A binder that grips an exposed loop has to cover small nonpolar surfaces while replacing the water that polar groups give up. This site, on a PKD domain containing protein from Pseudomonadota, posed that problem with a loop rich in proline and glutamate, next to a helix bearing leucines.

Target sequence: MFRALGGGLIVNQGRKNVQSKIRRGIYRHYKGKRYEVLDVARHSESEEWLVVYRALYGDYGLWVRPVTLFLEPVATPEGEVPRFALEKAF

Starting antibody Fv, numbered sequentially along each chain: VH: EVKLVESGGGLVQPGGSLRLACATSGFTFSDTGMSWVRQPPGKALEWLGFIADKELGETTEYSASVKGRFTISRDNSQSSLYLQMNTLRAEDSATYYCARPLSLRDSSDEYWGQGTLVTVSA VL: DIVMTQSPSSLAVSAGEKVTMNCKSSQSLLAPDTLLYYLAWYQQKPGQSPKLLIYWADSRASGVPDRFTGSGSGTDFALTISSVQAEDLAVYYCKQSIKRTTFGGGTKLEIK

Computed backbone of the complex, before any changes:
């Protein structure tokens, strides 16, 4: 587990701070599929922040992902782009 | 474990050509974009270009200093990255590195090869 | 392209001293979709490949000691080493990836 100091989006951030970076709404994954972010949650054992989101395709299943992996950008020839791009905030 | 190994460097005359290879292992190569970066002896790092992963169409971009002379390509079946260098100039003399961008899913690190030396001299 | 300017170009300090080196970009490095700065710091020891120290301006990469701290925002960033050790002898580079990747010119750190 890695720990950021200052403005990072890691374990030691308060809920409001994480929610300011992970907004509820509709997101588009860089591969094209859409998801609804419902909220963020703390993992009870590791205390890591997780994004709780729903696939808007297939069986409409719920998923969780560490906030850092949700925010991790995708490297492209023109720079880094969002892995999940907010299309509509709720 | 992630490994990147460059090869193909050597001595070449101005105007010549050279093809560098970067053999990779320990990760799903086709899902990963890759960079080439060079460093002339005693000088700063210079990004040369990038090739996107398979899903993003393996598109490329280059620095202005090499665009038109260098071509990045990949062979996903062999997990290998290539740099074709044409019309070489003395200022292309450098150690050439391949690099895999940061992946927080794997070990939270960025991986660089050991580098391969290219010397362009008459 | 975004120009990355590092200062000083070199410095020498005694072991145990605090060091701060700076990196300025010609444009903001803020990614509006994530509210992160796509600014990284690299350490390159003599004869070695570069090693990632800091990503997102202030997050430490795997295995990087606590004495390395990244800070800054917008166009102005710093790397601080709180108590320099002999093994910190290296050139340090900043790099932006908000657009086509560019590196700074480096800061050479020597230990007296």
């Amino acid at each position: 587990m890695f720990r950021a100091l200052g403005g990072g989006l890691i374990v030691n951030q308060g809920r409001k701070n994480v929610q300011s970076k992970i907004r509820r709404g509709i997101y588009r994954h860089y591969k094209g599929k859409r998801y609804e972010v419902l909220d963020v949650a703390r993992h009870s054992e590791s205390e890591e922040w997780l994004v709780v989101y729903r696939a808007l395709y297939g069986d409409y299943g719920l998923w969780v992902r560490p906030v850092t992996l949700f925010l991790e950008p995708v490297a492209t020839p023109e720079g880094e782009v969002p892995r999940f791009a907010l299309e509509k905030a709720f | 474990e992630v490994k990147l190994v460059e090869s193909g460097g050597g001595l070449v005359q101005p105007g010549g050509s050279l093809r560098l290879a970067c053999a990779t292992s320990g990760f799903t190569f086709s899902d990963t974009g890759m960079s080439w970066v060079r460093q002339p002896p005693g000088k700063a790092l210079e990004w040369l270009g990038f090739i996107a992963d398979k899903e993003l169409g393996e598109t490329t971009e280059y620095s202005a200093s090499v665009k038109g002379r260098f071509t990045i390509s990949r062979d996903n079946s062999q997990s290998s990255l290539y740099l074709q260098m044409n019309t070489l100039r003395a200022e292309d003399s450098a150690t050439y590195y391949c690099a895999r961008p940061l992946s927080l899913r794997d070990s939270s690190d960025e991986y660089w090869g050991q580098g391969t030396l290219v010397t362009v001299s008459a | 392209d975004i120009v990355m300017t590092q200062s000083p170009s070199s410095l020498a300090v005694s072991a145990g001293e605090k060091v701060t080196m700076n990196c300025k970009s010609s444009q903001s490095l803020l990614a509006p979709d994530t509210l992160l700065y796509y600014l990284a710091w690299y350490q390159q020891k003599p004869g070695q490949s570069p090693k990632l120290l800091i990503y997102w301006a202030d997050s430490r990469a795997s295995g990087v000691p606590d004495r390395f701290t990244g800070s800054g925002s917008g166009t102005d960033f710093a790397l601080t080493i709180s108590s320099v050790q002999a093994e910190d002898l290296a050139v340090y580079y900043c790099k932006q990836s908000i657009k086509r990747t560019t590196f700074g010119g480096g800061t050479k750190l020597e230990i007296k």

All structures were computed, and every change in binding reflects a model's assessment of the predicted interface rather than a measurement.

The first trial, heavy A52F, replaced a CDR-H2 alanine that rested against target Pro77. The variant ranked far lower than the start and was dropped. It could not be placed reliably on the target, perhaps because a phenyl ring needed more room than the proline left.

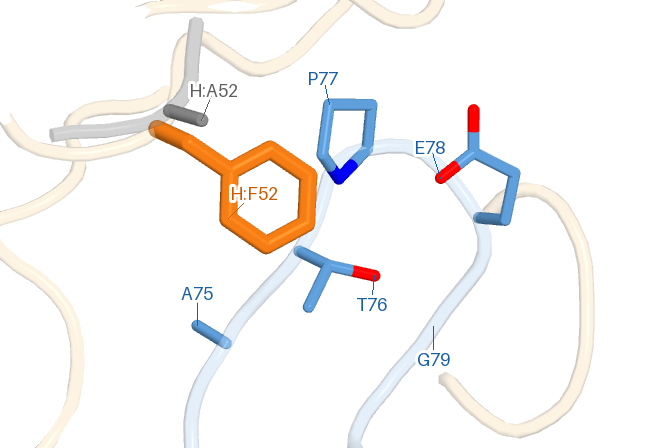
Heavy A52F laid onto the earlier pose, with the old side chain gray, the new one orange and target Ala75 to Gly79 blue. Only one of the repeated predictions is pictured each time, with dashes for its possible hydrogen bonds; the text goes by what most predictions agree on, which may be fewer bonds.

Heavy L104M altered a CDR-H3 leucine that touched target Thr68 and Glu72 and made a backbone hydrogen bond to the latter. The swap was predicted to be advantageous and was carried forward. Methionine kept those contacts and reached target Leu69, while light Leu35 gained target Arg23 and light Trp56 lost target Pro73. The flexible side chain may have suited the helix in this setting, although the changes elsewhere could also have mattered.

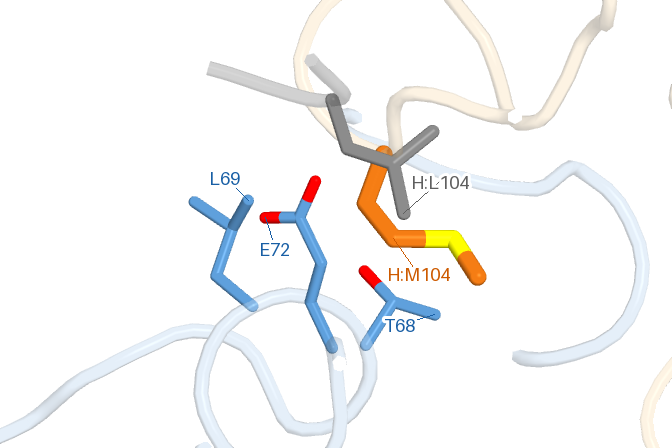
Heavy L104M beside target Thr68, Leu69 and Glu72.

Heavy S107K put a positive charge in CDR-H3, where serine only grazed target Gly6. The calculation disfavored it, and serine stayed. Lysine found no lasting partner on the target, so direct contacts did not explain the loss.

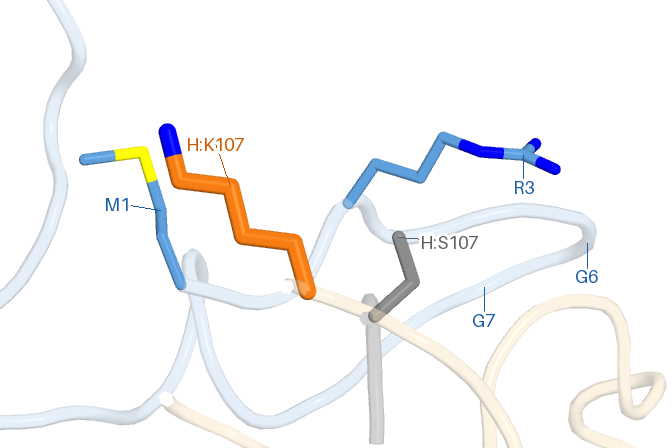
Heavy S107K with target Met1, Arg3, Gly6 and Gly7.

Heavy S107H exchanged the same lightly engaged serine for an imidazole ring. This variant was far inferior by the score and was discarded. No dependable model of the complex emerged, leaving the cause unclear.

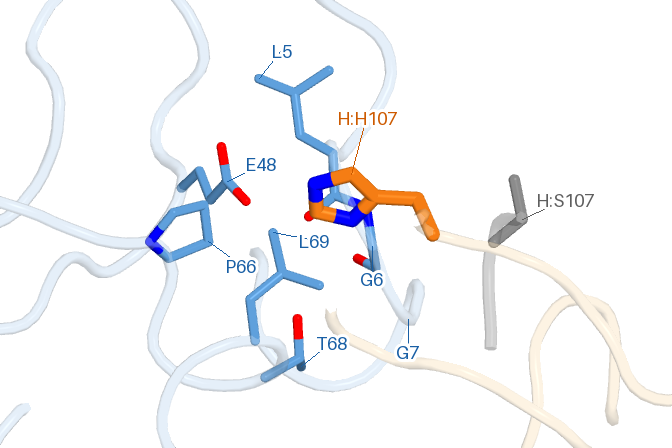
Heavy S107H laid onto the earlier pose, near target Gly6, Glu48, Pro66 and Leu69.

In CDR-L1, light L35G removed a side chain that lay against target Lys21 and Arg23. The swap was predicted to destabilize the complex and was not kept. Glycine merely brushed target Phe2, the binder shifted, and the backbone hydrogen bond between light Asp33 and target Leu86 disappeared. Leucine had probably steadied this loop by covering the hydrocarbon stems of the two basic residues.

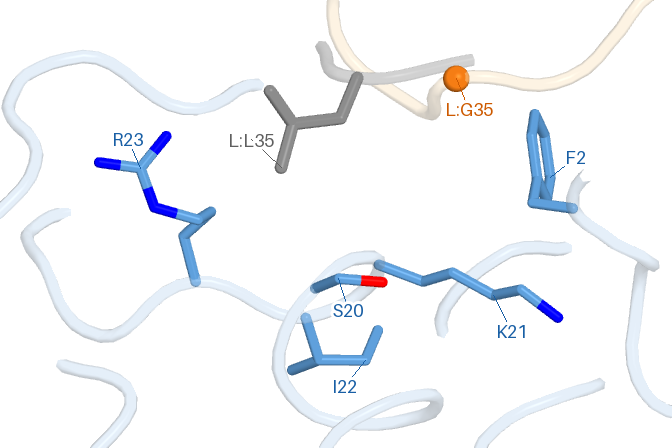
Light L35G with target Phe2, Lys21 and Arg23.

Heavy S107I returned to the serine near target Gly6, this time with a branched hydrocarbon. It ranked about level with the best design so far, which was retained. Isoleucine made no persistent target contact, but its tolerance suggested that bulk alone did not account for the lysine and histidine results.

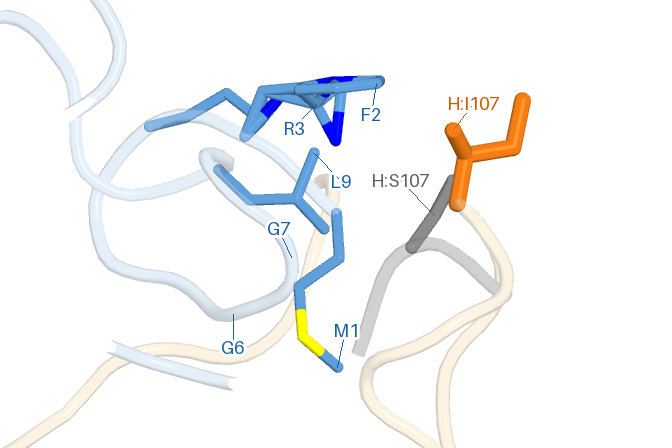
Heavy S107I with target Phe2, Arg3, Gly6 and Leu9.

Light T101Y enlarged a CDR-L3 threonine that had no steady hold on the target. The calculation favored the swap, and it joined the design. Tyrosine lay against target Gly79 and hydrogen-bonded to the backbone of Thr76, while light Trp56 and Arg100 regained packing against target Pro73 and Glu78, respectively. Glycine leaves its backbone exposed, which probably offered a good seat for a flat ring.

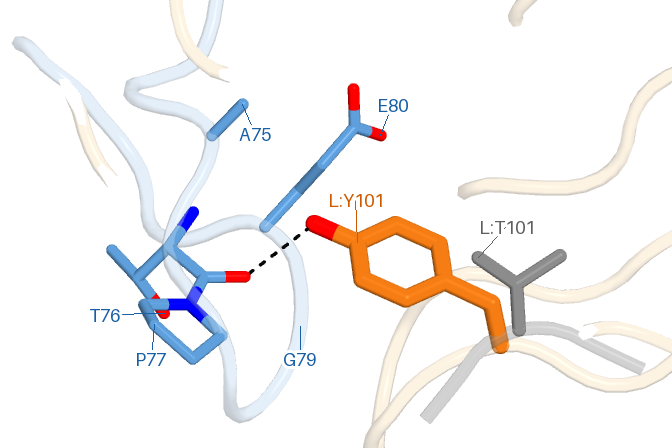
Light T101Y beside target Thr76, Pro77 and Gly79.

Light S97R changed a CDR-L3 serine that held target Glu80 through packing and hydrogen bonds, including one between backbones. Arginine was predicted to be tolerated, without advantage, and was not adopted. It kept the backbone bond and formed a salt bridge with Glu80, while light Trp56 lost target Pro73. The charge pair may have done little more than repay the cost of shedding water and losing serine's hydrogen bond.

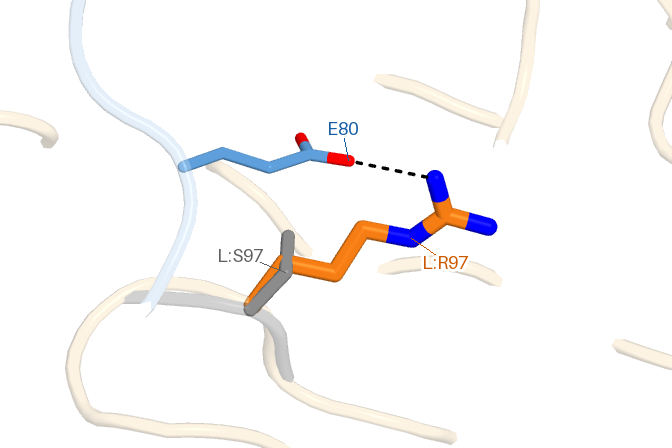
Light S97R beside target Glu80.

Light Y38M substituted a flexible chain for the CDR-L1 ring that pressed against target Pro73 and Glu80. The swap was predicted to be severely damaging and was rejected. Methionine scarcely reached Glu80 and missed Pro73, and light Leu36 lost target Lys21 and Leu71. Aromatic faces pair well with proline, and this one apparently supported the neighboring packing too.

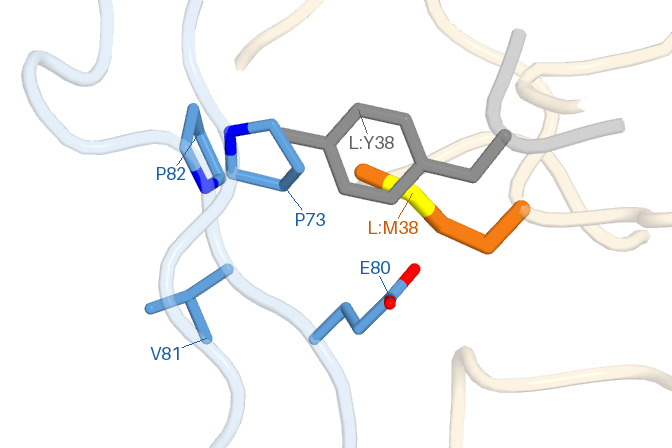
Light Y38M with target Pro73, Glu80, Val81 and Pro82.

Light Y101F removed the hydroxyl from the tyrosine that contacted target Thr76 and Gly79. The ranking hardly moved, and tyrosine remained. Phenylalanine lost the hydrogen bond but still covered Gly79, implying that the ring supplied most of the benefit at this position.

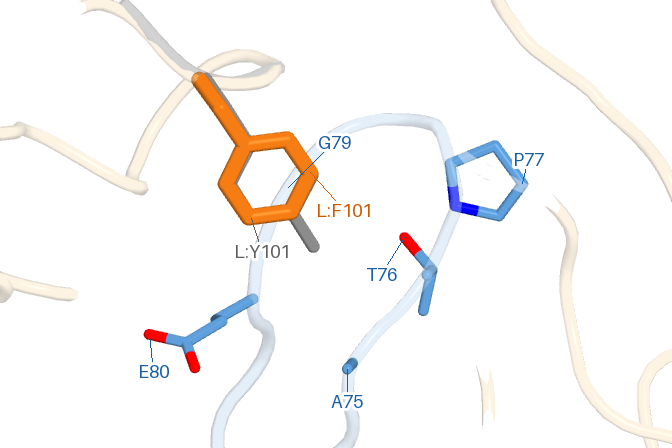
Light Y101F beside target Thr76, Pro77 and Gly79.

Heavy A52G deleted the methyl group that met target Pro77. The calculation was indifferent, so alanine was kept. Glycine made only glancing contact with the proline, while heavy Leu56 settled against target Thr76, possibly in compensation. The position seemed to accept a small gap much more readily than added bulk.

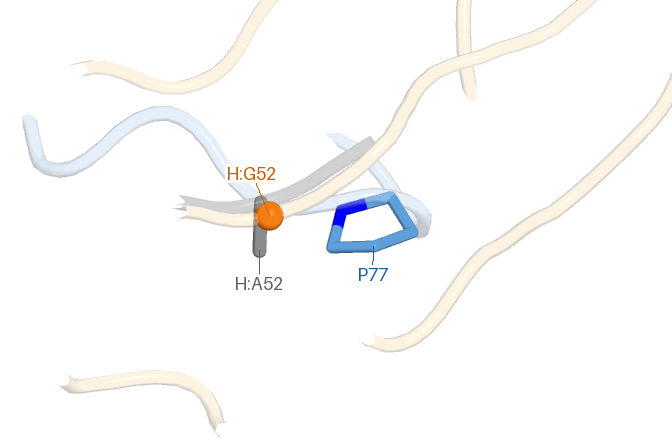
Heavy A52G beside target Pro77.

Light Y38H placed a smaller, more polar ring where tyrosine met target Pro73 and Glu80. It ranked far lower than the best design so far and was set aside. Histidine touched both residues and even hydrogen-bonded to Glu80, but the binder moved and heavy Met104 lost target Thr68 and Leu69. Together with the methionine result, this suggested that the pose depended on tyrosine's broad face.

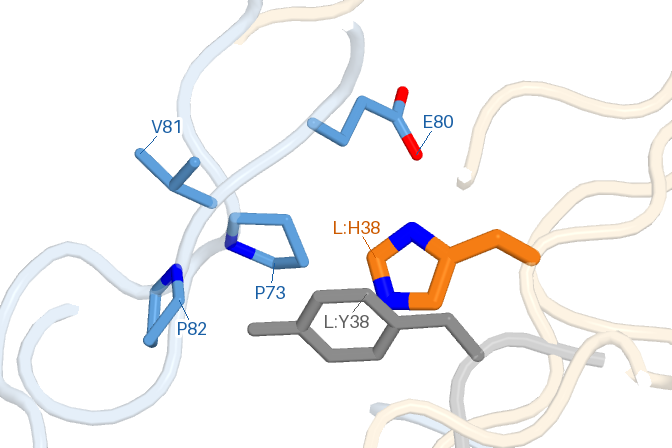
Light Y38H with target Pro73, Glu80, Val81 and Pro82.

Light D33G removed the side chain of a CDR-L1 aspartate that touched target Ala85 and shared a backbone hydrogen bond with Leu86. The swap was predicted to stabilize the complex and was carried forward. Glycine preserved the backbone bond, although the Ala85 contact vanished, as did a salt bridge between light Asp58 and target Lys21. These losses did not explain the gain; greater backbone freedom, or no longer having to desolvate a carboxylate, might have helped.

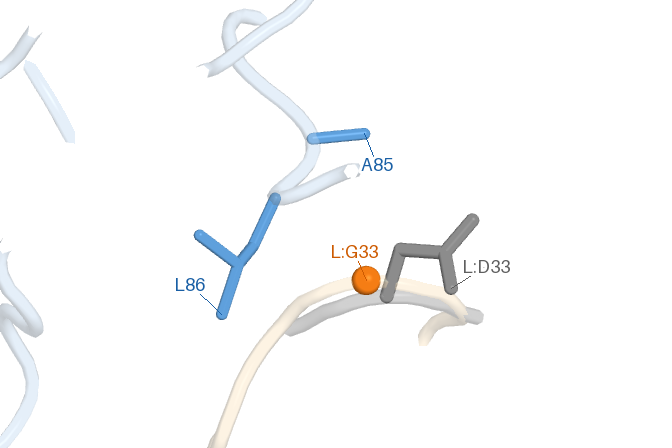
Light D33G beside target Ala85 and Leu86.

Heavy M104L restored leucine in place of the methionine, which by then contacted target Thr68 and Glu72 but no longer Leu69. The two were about equal by the score, and methionine stayed. Leucine reproduced the packing and the backbone hydrogen bond, so methionine's earlier advantage appeared to depend on the surrounding design.

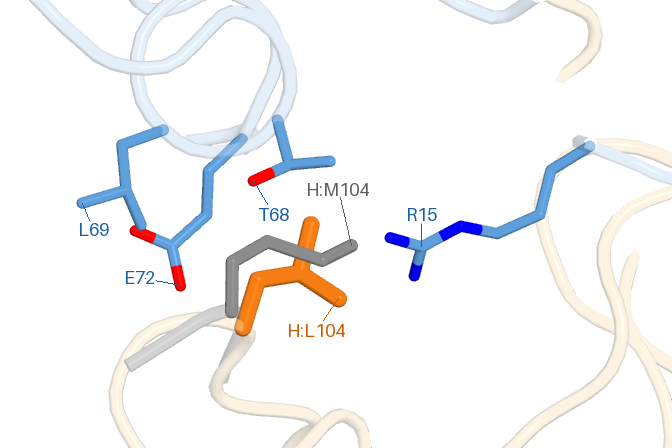
Heavy M104L with target Arg15, Thr68, Leu69 and Glu72.

Heavy R105Q neutralized a CDR-H3 arginine that formed a salt bridge with target Glu72 but also sat near target Arg65. The swap was predicted to be neutral and was not adopted. Glutamine rested against target Leu69 instead. Losing an attraction and a repulsion together may have left the balance unchanged.

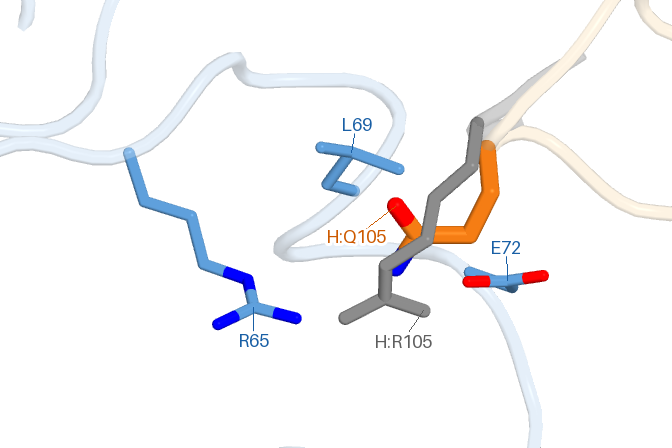
Heavy R105Q with target Arg65, Leu69 and Glu72.

The best design overall carried heavy L104M, light T101Y and light D33G. It ranked far higher than the start, and its interface was predicted with confidence.

Final sequence: VH: EVKLVESGGGLVQPGGSLRLACATSGFTFSDTGMSWVRQPPGKALEWLGFIADKELGETTEYSASVKGRFTISRDNSQSSLYLQMNTLRAEDSATYYCARPLSMRDSSDEYWGQGTLVTVSA VL: DIVMTQSPSSLAVSAGEKVTMNCKSSQSLLAPGTLLYYLAWYQQKPGQSPKLLIYWADSRASGVPDRFTGSGSGTDFALTISSVQAEDLAVYYCKQSIKRYTFGGGTKLEIK

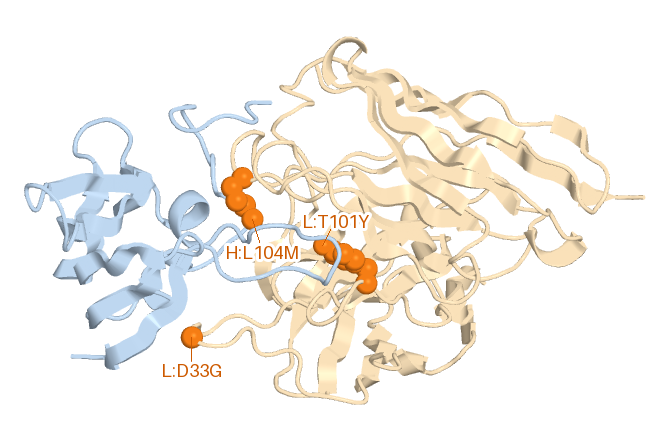
The whole final complex, with the target pale blue, the binder pale orange and the side chains that differ from the start as orange spheres.

The predictions favored a binder that lined the target loop from Pro73 to Glu80 with aromatic rings: tyrosine at light 38, and tyrosine or phenylalanine at light 101. Heavy Phe50, which was never varied, covered the same loop, and light Ser97 and Arg100 bonded to its backbone. Around this core, the calculation preferred leucine at light 35 against target Lys21 and Arg23, and glycine at light 33 beside target Leu86. Either methionine or leucine ultimately served at heavy 104, while heavy 52 needed a small residue next to target Pro77.

The changes to avoid, by these predictions, were a large ring at heavy 52, lysine or histidine at heavy 107, loss of the side chain at light 35, and methionine or histidine at light 38. Salt bridges from light 97 or heavy 105 brought no clear computed advantage, suggesting that this site, for all its charges, chiefly rewarded close fit.